# Reading an antibody interface with a DUF370 protein

The target is a DUF370 domain-containing protein from Bacillota, possibly one domain of a longer chain. The site is a largely helical surface of charged and hydrophobic side chains, bordered by loop and strand residues.

Target sequence: MFIHLSNNESVSEKNIVGIFNLETASMQSDTREFLKQKQKELRTVSLGDDIPEAFVLCDDEYAETVYFTCISAKALAKRGQKAL

The binder is an antibody Fv, and its starting sequences are: VH: EVQLVQSGGDLVQPGGSLRLSCAVSGFTFSDYGMTWVRQAPGRGLEWVSLITLGSSTYYADSVKGRFTISRDNSKNTLYLQMNSLRVEDTAVYYCARLLGPILIDLTFAYWGQGTLVTVSS VL: DIQMTQSPSALSASVGDRVTITCQASQDISTFLNWYQQKPGKAPKLLIYDADELHTGVPSRFSGGGSGTDFTFTISSLQPEDIATYYCHQSSNLPFTFGQGTKVELK

Structure prediction before any mutation:
Amino acid sequence: MFIHLSNNESVSEKNIVGIFNLETASMQSDTREFLKQKQKELRTVSLGDDIPEAFVLCDDEYAETVYFTCISAKALAKRGQKAL
Amino acid sequence: EVQLVQSGGDLVQPGGSLRLSCAVSGFTFSDYGMTWVRQAPGRGLEWVSLITLGSSTYYADSVKGRFTISRDNSKNTLYLQMNSLRVEDTAVYYCARLLGPILIDLTFAYWGQGTLVTVSS
Amino acid sequence: DIQMTQSPSALSASVGDRVTITCQASQDISTFLNWYQQKPGKAPKLLIYDADELHTGVPSRFSGGGSGTDFTFTISSLQPEDIATYYCHQSSNLPFTFGQGTKVELK
């Protein structure tokens, strides 16, 4: 199953390692260091033009990728639950 | 151009209260975190408080419970409410904007001119 | 709390001299280290962030380096307008903390 991170981007749910609120998670220095390292590795994707609210860490067989999205971590987590 | 214009400094007695203001222009205020830093006369810099773009607040232990940082995005104004003031709170207070709109960089990039708060009997 | 120790606390130098200031953190702060210049009666001004990144509009004679716990700040050729107090600042962990400052004076 795929989860939409924006109108034009979706990821396989099984590849999602975590969904994080950017503001609260980035107050931890380990998180900021991790995100900086991913930026240096060119493993970050910015979705949309606005200030991101969340980041999604994905790990497929080949690489870890961080997606910055304007959709909140709460809204993304709800999409992964798939309401009936 | 980024501008931070401060006001509200005064002479107050111990136990008194004061509210500092920092009016900003030249950028989209709601996109940035803001901070307060103080400097006692003849001394170094001390971080006081930070408020994120989402209005989460953080405080130095020396002011926690007495000071409240807040923002009014509709007025482009940052505030520091100081209660139960002590002589050791005497300092020039600076407001500052964080470097980037994303909270990865918690660097203090642009500073107001400072305002003096004197707490004395 | 992370203690930031600057050295020296003061120095005197001539125009054109290379000036080096060091800053040591009491624990690993990665590259979350910033440098500010403060002239008497004025607000601090950001010069360098992320240990070695020059802020917009800052002259290239200013530079920074280091990571972990040991950091340096260098003025390659001191100018009269560089007379100020310089502070390092760690933005890694709350509470954010500053060094005690280094006063740079003309001989």

All structures and binding effects described here come from prediction, and none has been measured in a laboratory.

Numbering is sequential along each chain and follows no antibody scheme. Binder residues are labelled heavy or light, and all others belong to the target. Each variant is compared with the parent, the best design up to that point.

## The heavy-chain loops and their neighbours

What happens with heavy p.Thr52Arg in CDR-H2, together with heavy p.Ile104Trp and p.Asp105Thr in CDR-H3?

Result: Predicted affinity rises, and this variant becomes the parent. Heavy Thr52 hydrogen-bonds to Glu23 and lies against it; the longer arginine bonds to the Glu23 backbone and Ser26 while also reaching Met27. Tryptophan at heavy 104 keeps the isoleucine's contacts with Leu35 and Lys36 and adds Arg32 and Gln39. The wider coverage plausibly outweighs the loss of heavy Asp105's salt bridge to Lys36, though no substitution is tested alone.

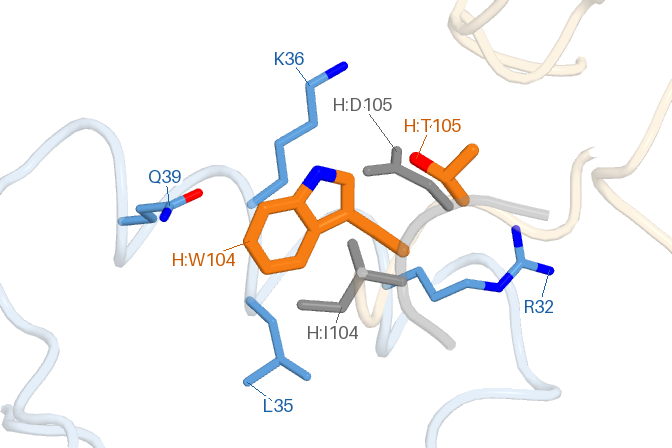
Heavy p.Ile104Trp and p.Asp105Thr beside target Arg32, Leu35, Lys36 and Gln39, with old side chains gray, new ones orange and target residues blue. The close-ups each come from a single predicted structure, whose polar contacts are dashed; the discussion ignores those that don't recur across predictions.

How does heavy p.Gly54Arg in CDR-H2 fare alongside light p.Ser91Asp and p.Phe96Trp in CDR-L3?

Result: The variant comes out ahead in the prediction and is the new parent. Heavy Gly54 offers only a backbone hydrogen bond to Glu23. Arginine keeps it, forms a salt bridge with Glu53 and bonds to the backbone of Ile51 and Pro52, a good match for a side chain rich in hydrogen-bond donors. Light Trp96 rests on Met27, which phenylalanine only grazes, and light Asp91 retains the serine's backbone bond to Arg32.

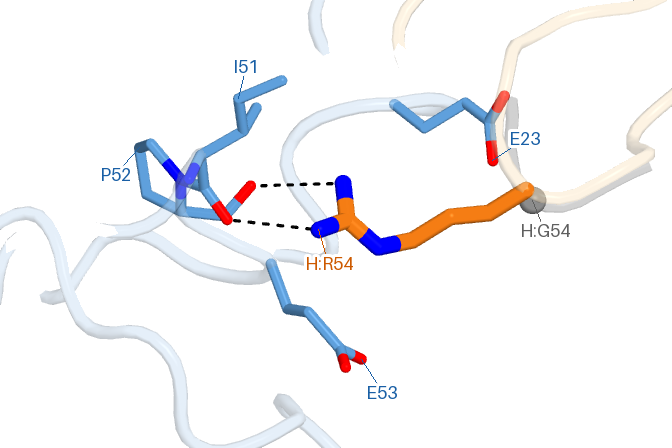
Heavy p.Gly54Arg with target Glu23, Ile51, Pro52 and Glu53.

What follows from heavy p.Leu53Tyr and p.Tyr58Glu, both in CDR-H2?

Result: Computed binding goes down, so the parent stays. Heavy Tyr53 keeps the leucine's contact with Ile51 and adds a bond to the Pro52 backbone, but heavy Arg54 loses its own bonds to that loop. Glutamate at heavy 58 hardly reaches Met27, where the tyrosine ring lies. A charged group is probably a poor substitute for a ring beside methionine.

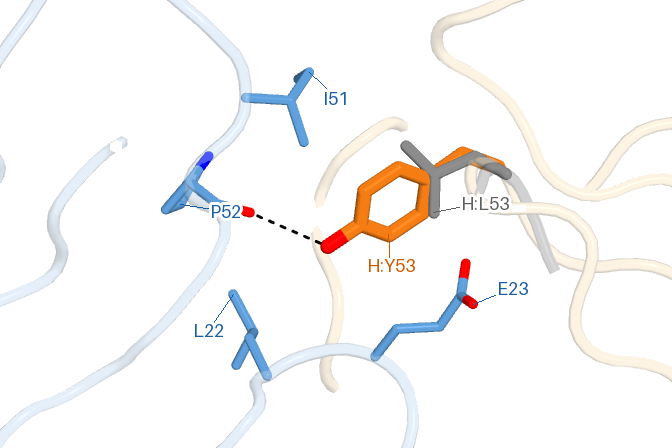
Heavy p.Leu53Tyr with target Leu22, Glu23, Ile51 and Pro52.

What if heavy p.Leu53Tyr is combined with heavy p.Asp31Lys in CDR-H1 and p.Leu106Asp in CDR-H3?

Result: This is a large predicted loss, and the parent is kept. In the parent, heavy Asp31 and Leu53 touch Ile51, and heavy Leu106 lies against Arg32. The variant cannot be placed reliably on the target, so there are no new contacts to explain the outcome.

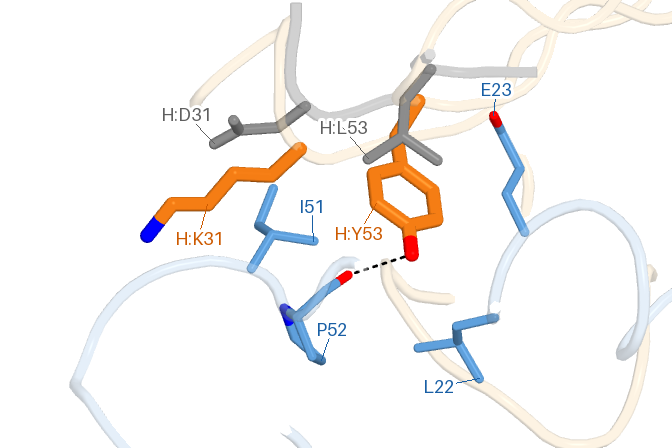
Heavy p.Leu53Tyr and p.Asp31Lys with target Leu22, Glu23, Ile51 and Pro52.

## The polar edges of the site

How does the design respond to light p.Asp50Gly in CDR-L2 and p.Ser92Pro in CDR-L3?

Result: Predicted affinity falls sharply, and neither substitution is retained. Glycine removes light Asp50's salt bridge to Lys36. Light Ser92 hydrogen-bonds to Ser29 and, through its backbone, to Arg32, whereas proline merely brushes them. Proline has no hydroxyl and restricts the backbone, so both chemistry and loop shape may contribute.

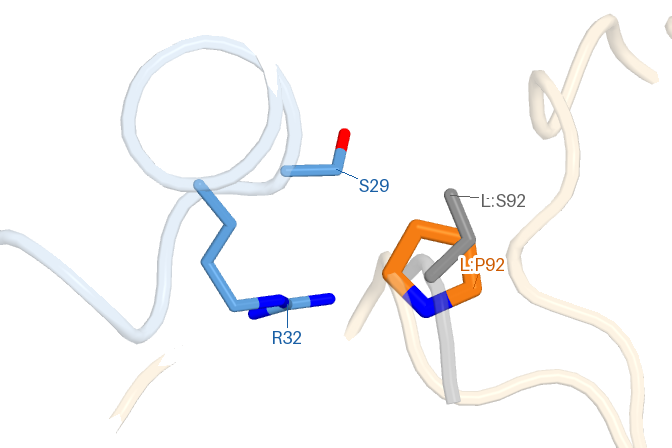
Light p.Ser92Pro with target Ser29 and Arg32.

What do heavy p.Leu53Ser and p.Arg54Thr do in CDR-H2?

Result: The variant comes out far behind in the prediction, leaving the parent in place. Both new hydroxyl side chains hydrogen-bond to Glu23. However, heavy 53 gives up Ile51, and heavy 54 loses the Glu53 salt bridge and the bonds to Ile51 and Pro52. More bonds to one glutamate apparently cannot replace a reach across to the neighbouring loop.

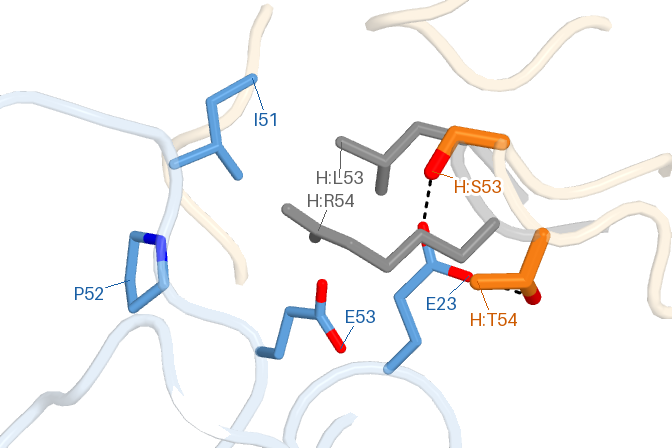
Heavy p.Arg54Thr and p.Leu53Ser with target Glu23, Ile51, Pro52 and Glu53.

What is the effect of heavy p.Leu103Thr in CDR-H3 with light p.Ser30Arg in CDR-L1?

Result: Computed binding goes up, and both substitutions pass into the new parent. Light Ser30 hydrogen-bonds to Glu33; arginine lies along Glu33 and forms a salt bridge with Asp30, bringing positive charge to an acidic patch. Heavy 103 loses its contact with Leu22 and only skims Arg32. The new charge pair is the likelier explanation, but it is not isolated.

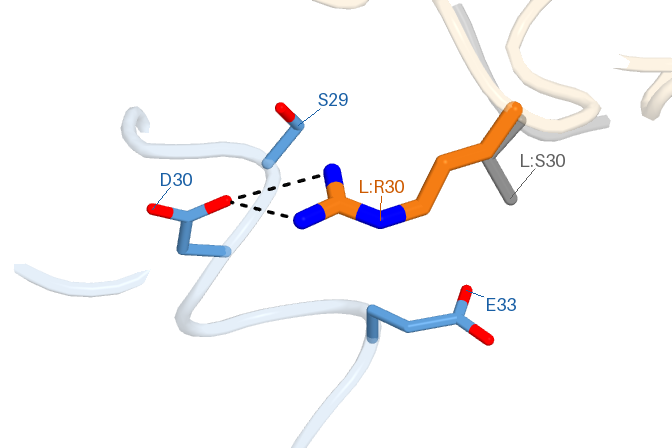
Light p.Ser30Arg with target Ser29, Asp30 and Glu33.

## Around target Leu22, Met27 and Ile51

How do heavy p.Tyr58His in CDR-H2 and heavy p.Ile102Tyr and p.Leu106Phe in CDR-H3 fare together?

Result: The outcome is a predicted loss, and the parent stands. Heavy His58 still meets Met27, and heavy Phe106 covers Met27 and Arg32 as leucine does. Heavy Tyr102 extends beyond the isoleucine's Leu22 contact to Ile51 and Glu23, but heavy Leu53 loses hold of Glu23. The ring may be competing with CDR-H2 for space.

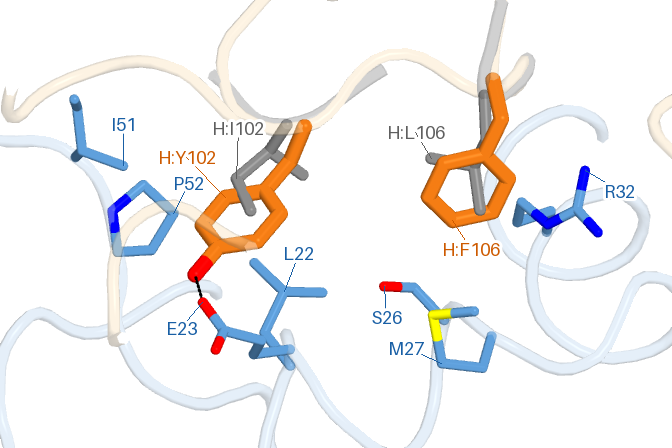
Heavy p.Ile102Tyr and p.Leu106Phe with target Leu22, Glu23, Ser26, Met27, Arg32, Ile51 and Pro52.

What about heavy p.Ile102Tyr with heavy p.Leu53Ile and light p.Ser92His?

Result: Predicted affinity falls steeply, and the variant is set aside. Here heavy Tyr102 lies only on Leu22, as isoleucine does. Heavy Ile53 keeps Ile51 but no longer nestles against Glu23, and light His92 still bonds to Ser29. Elsewhere, heavy Arg54 loses its bond to Pro52 and heavy Trp104 its bond to Arg32. These scattered changes do not clearly account for so large a drop.

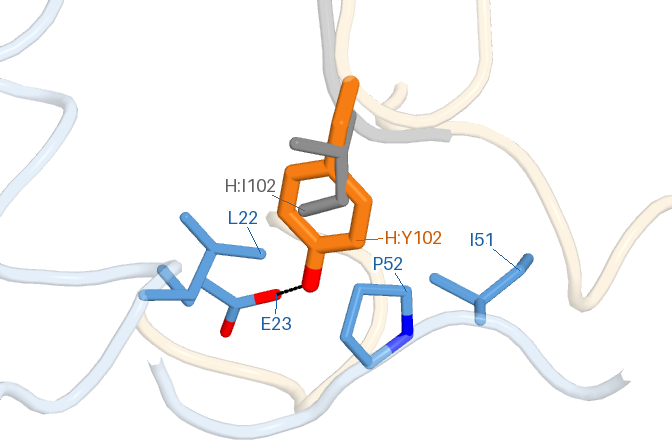
Heavy p.Ile102Tyr with target Leu22, Glu23, Ile51 and Pro52.

What happens when heavy p.Leu53Ile is paired with heavy p.Asp31Ser?

Result: The pair comes out behind in the prediction, so the parent remains. Heavy Ser31 scarcely reaches Ile51, which the aspartate touches. Heavy Ile53 holds Ile51 but loses the leucine's contacts with Glu23, and neighbouring CDR-H2 contacts also lapse. Isoleucine branches closer to the backbone than leucine, which may suit this loop less well.

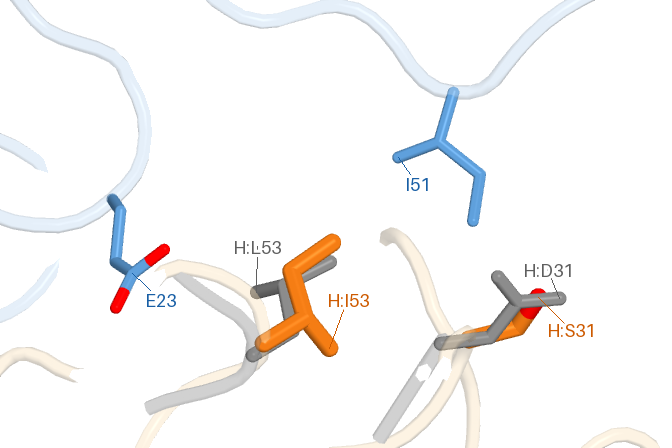
Heavy p.Leu53Ile and p.Asp31Ser with target Glu23 and Ile51.

How does heavy p.Leu106Phe fare with light p.Ser92His?

Result: Computed binding goes down, and the parent is unchanged. Heavy Phe106 adds Ser26 to the leucine's contacts with Met27 and Arg32. Light His92 trades the serine's backbone bond to Ser29 for one to Arg32, while heavy Ile102 shifts from Leu22 to Pro52. The contacts offer no clear cause.

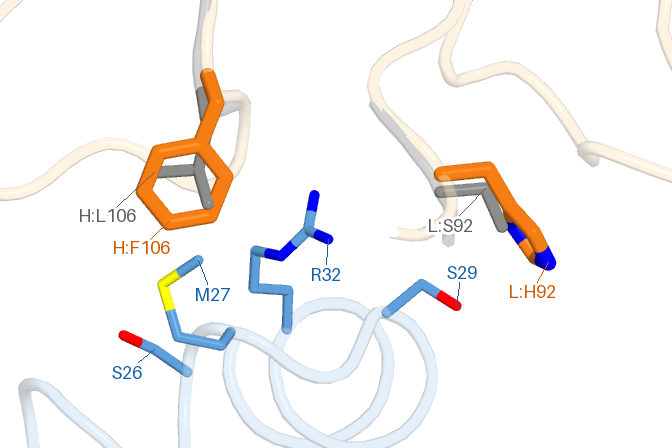
Heavy p.Leu106Phe and light p.Ser92His with target Ser26, Met27, Ser29 and Arg32.

What do heavy p.Tyr58His and p.Ile102Tyr do on their own as a pair?

Result: Predicted affinity falls, and neither is adopted. Heavy His58 preserves the Met27 contact, and heavy Tyr102 again spreads from Leu22 to Glu23 and Ile51 as heavy Leu53 stops resting on Glu23. The earlier predicted loss with this pair therefore does not require heavy p.Leu106Phe.

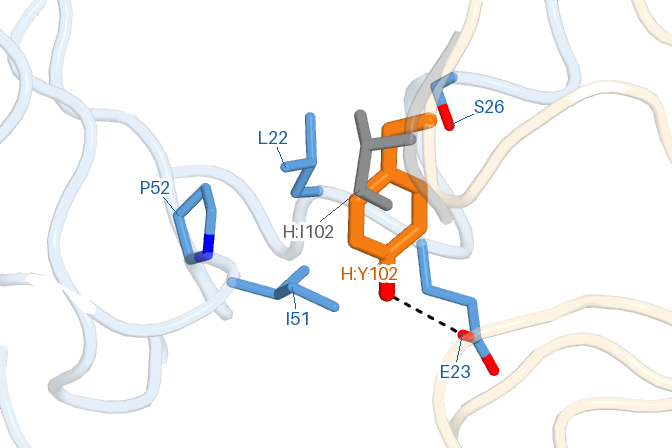
Heavy p.Ile102Tyr with target Leu22, Glu23, Ser26, Ile51 and Pro52.

## The light chain and the target helix from Ser29 to Lys36

What follows from light p.Phe32Asn in CDR-L1 with light p.Ser92Trp and p.Asn93Ser in CDR-L3?

Result: This is a predicted loss, and the parent carries on. Light Phe32 spans Ser29, Arg32 and Glu33, whereas asparagine only grazes Arg32. Light Trp92 covers some of that surface but lacks the serine's bonds to Ser29, and light 93 loses a marginal touch on Ser29. The salt bridges from light Arg30 and Asp91 also disappear, suggesting that the original residues help position these charges.

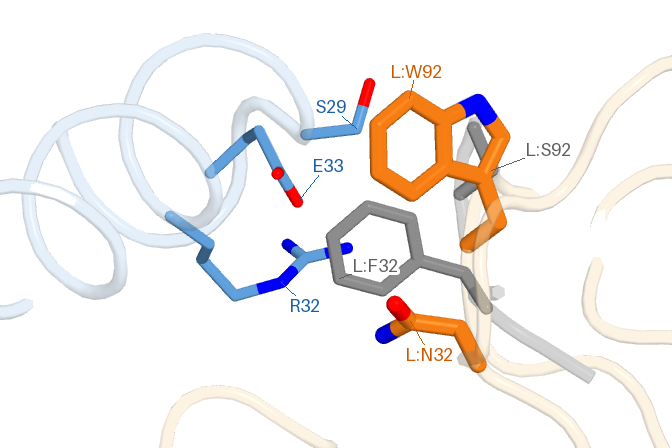
Light p.Ser92Trp and p.Phe32Asn with target Ser29, Arg32 and Glu33.

How does light p.Ser92His fare with heavy p.Asp31Ser?

Result: The variant comes out behind in the prediction and is dropped. Light His92 keeps a hydrogen bond to Ser29 but loses the backbone one. Heavy Ser31 again falls short of Ile51, and heavy Trp104 loses Phe68. Every variant with histidine at light 92 trails the parent, though always with other substitutions present.

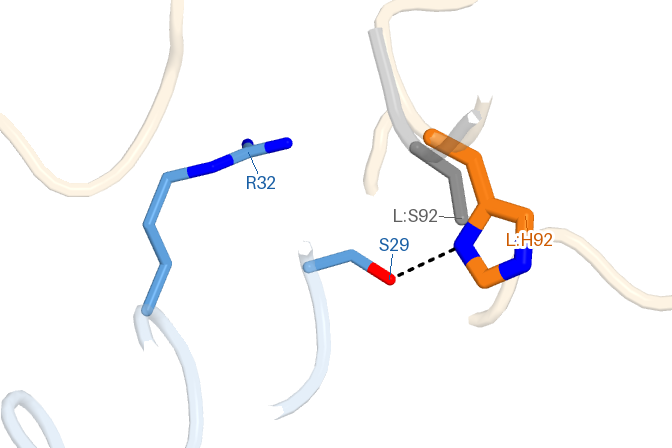
Light p.Ser92His with target Ser29 and Arg32.

What is the effect of light p.Arg30Lys, p.Asp50Tyr and p.Asp91Asn, one in each light-chain CDR?

Result: Computed binding goes down, so the parent is retained. Light Lys30 reproduces the arginine's contacts with Asp30 and Glu33. Light Tyr50 lies against Lys36 without the aspartate's salt bridge, and light Asn91 keeps the backbone bond to Arg32 but loses that charge pair. Removing two negative charges opposite basic residues is a plausible cause.

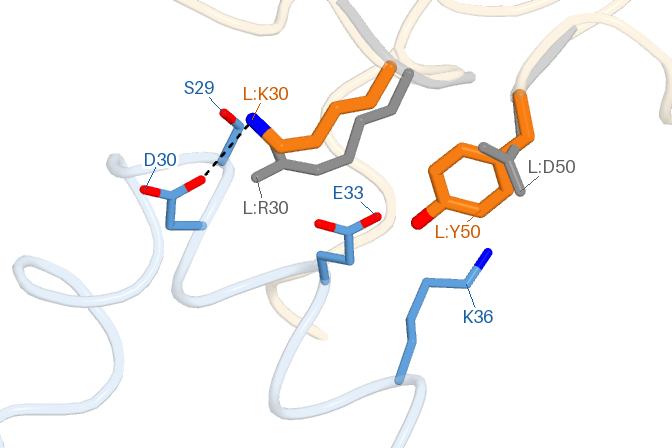
Light p.Arg30Lys and p.Asp50Tyr with target Ser29, Asp30, Glu33 and Lys36.

## The two chains around target Met27

What happens with heavy p.Arg52Phe and p.Tyr58Gly plus light p.Asp91Ala?

Result: A large predicted loss follows, and the parent stays. Heavy Phe52 still touches Glu23 and Met27 but cannot make the arginine's hydrogen bonds. Heavy Gly58 leaves little against Met27, and heavy Leu50 and Leu106 lose it too. Light Ala91 forfeits the Arg32 salt bridge. Polar anchors and hydrophobic cover go together, so their costs cannot be separated.

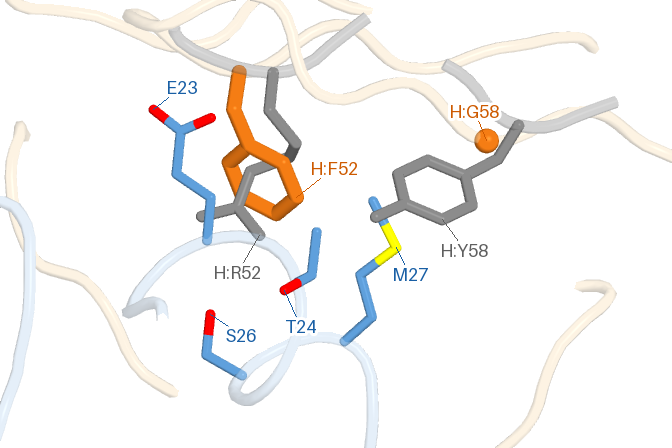
Heavy p.Arg52Phe and p.Tyr58Gly with target Glu23, Thr24, Ser26 and Met27.

How do light p.Phe32Tyr in CDR-L1 and light p.Leu94Trp and p.Trp96Ile in CDR-L3 fare?

Result: Predicted affinity falls a long way, and none is carried forward. Light Tyr32 keeps the phenylalanine's contacts and adds hydrogen bonds to Glu33 and Lys36. Light Trp94 meets Met27 as leucine does, but light Ile96 and heavy Leu50 both lose it. Uncovering the methionine may cost more than the new bonds supply.

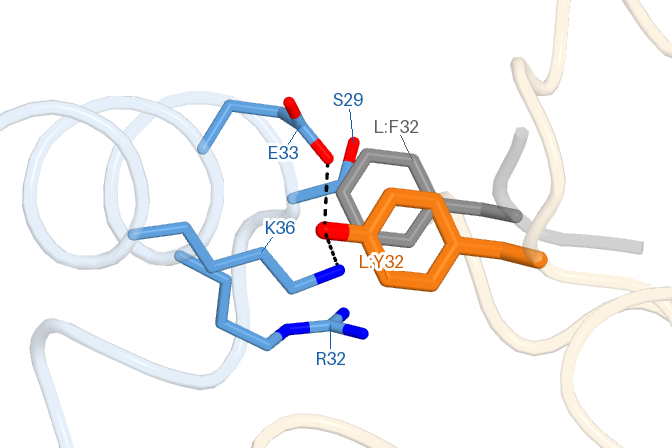
Light p.Phe32Tyr with target Ser29, Arg32, Glu33 and Lys36.

What do heavy p.Leu50Val and p.Tyr58Val in CDR-H2 do with light p.Phe32Asn?

Result: The variant comes out far behind in the prediction, and the parent holds. Heavy Val58 still touches Met27, but the shortened heavy 50 does not, and light Trp96 loses it as well. Light Asn32 again gives up most of the ring's contact with the helix, and light Asp91 loses its Arg32 salt bridge. The smaller side chains probably leave both patches underfilled.

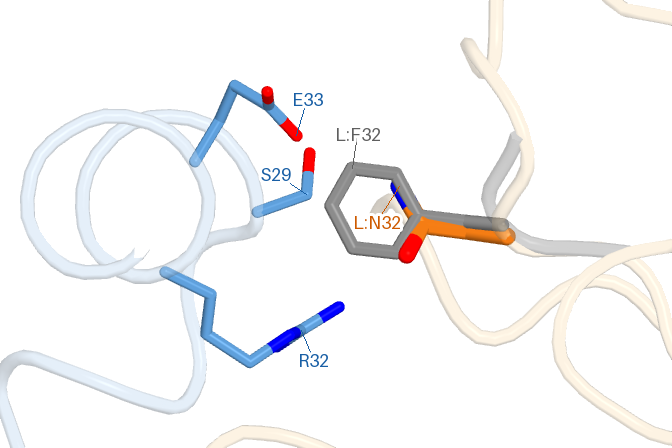
Light p.Phe32Asn with target Ser29, Arg32 and Glu33.

## What the target wants from a binder

The best design overall comes out far ahead of the start in the prediction, with a confidently modelled interface. It carries heavy p.Thr52Arg, p.Gly54Arg, p.Leu103Thr, p.Ile104Trp and p.Asp105Thr, and light p.Ser30Arg, p.Ser91Asp and p.Phe96Trp.

Its sequences are: VH: EVQLVQSGGDLVQPGGSLRLSCAVSGFTFSDYGMTWVRQAPGRGLEWVSLIRLRSSTYYADSVKGRFTISRDNSKNTLYLQMNSLRVEDTAVYYCARLLGPITWTLTFAYWGQGTLVTVSS VL: DIQMTQSPSALSASVGDRVTITCQASQDIRTFLNWYQQKPGKAPKLLIYDADELHTGVPSRFSGGGSGTDFTFTISSLQPEDIATYYCHQDSNLPWTFGQGTKVELK

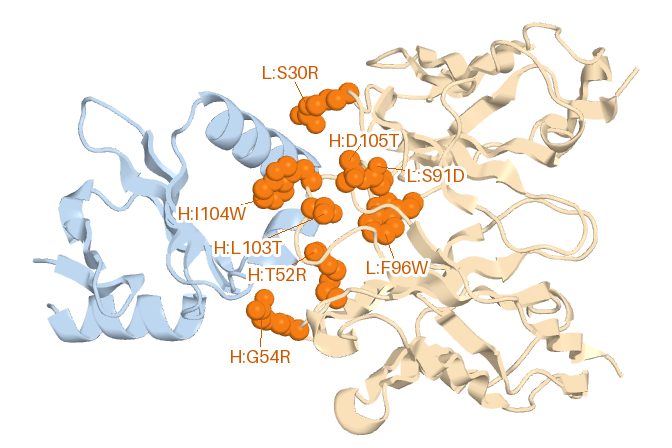
The whole final complex, with the target pale blue, the binder pale orange and side chains that differ from the start as orange spheres.

Because substitutions arrive in groups, preferences at single positions are inferences. The predictions favor long hydrogen-bond donors in CDR-H2: heavy Arg52 for Glu23 and Ser26, and heavy Arg54 for Glu53 and the Ile51–Pro52 backbone, with heavy Leu53 between them. Along the helix they favor opposite charges, with light Arg30 facing Asp30, light Asp91 facing Arg32 and light Asp50 facing Lys36, and a small hydroxyl at light 92 for Ser29.

They also favor hydrophobic cover for Met27 from heavy Leu50, Tyr58 and Leu106 and light Leu94 and Trp96. Broad rings suit the helix face, where light Phe32 spans Ser29 to Glu33 and heavy Trp104 reaches from Arg32 to Gln39 and Phe68.

The predictions argue against shrinking the side chains around Met27, neutralising the aspartates at light 50 and 91, or replacing the CDR-H2 arginines. Added bulk at heavy 53, 102 or 106 or light 92 brings no predicted gain in the combinations tried, even when it makes new contacts.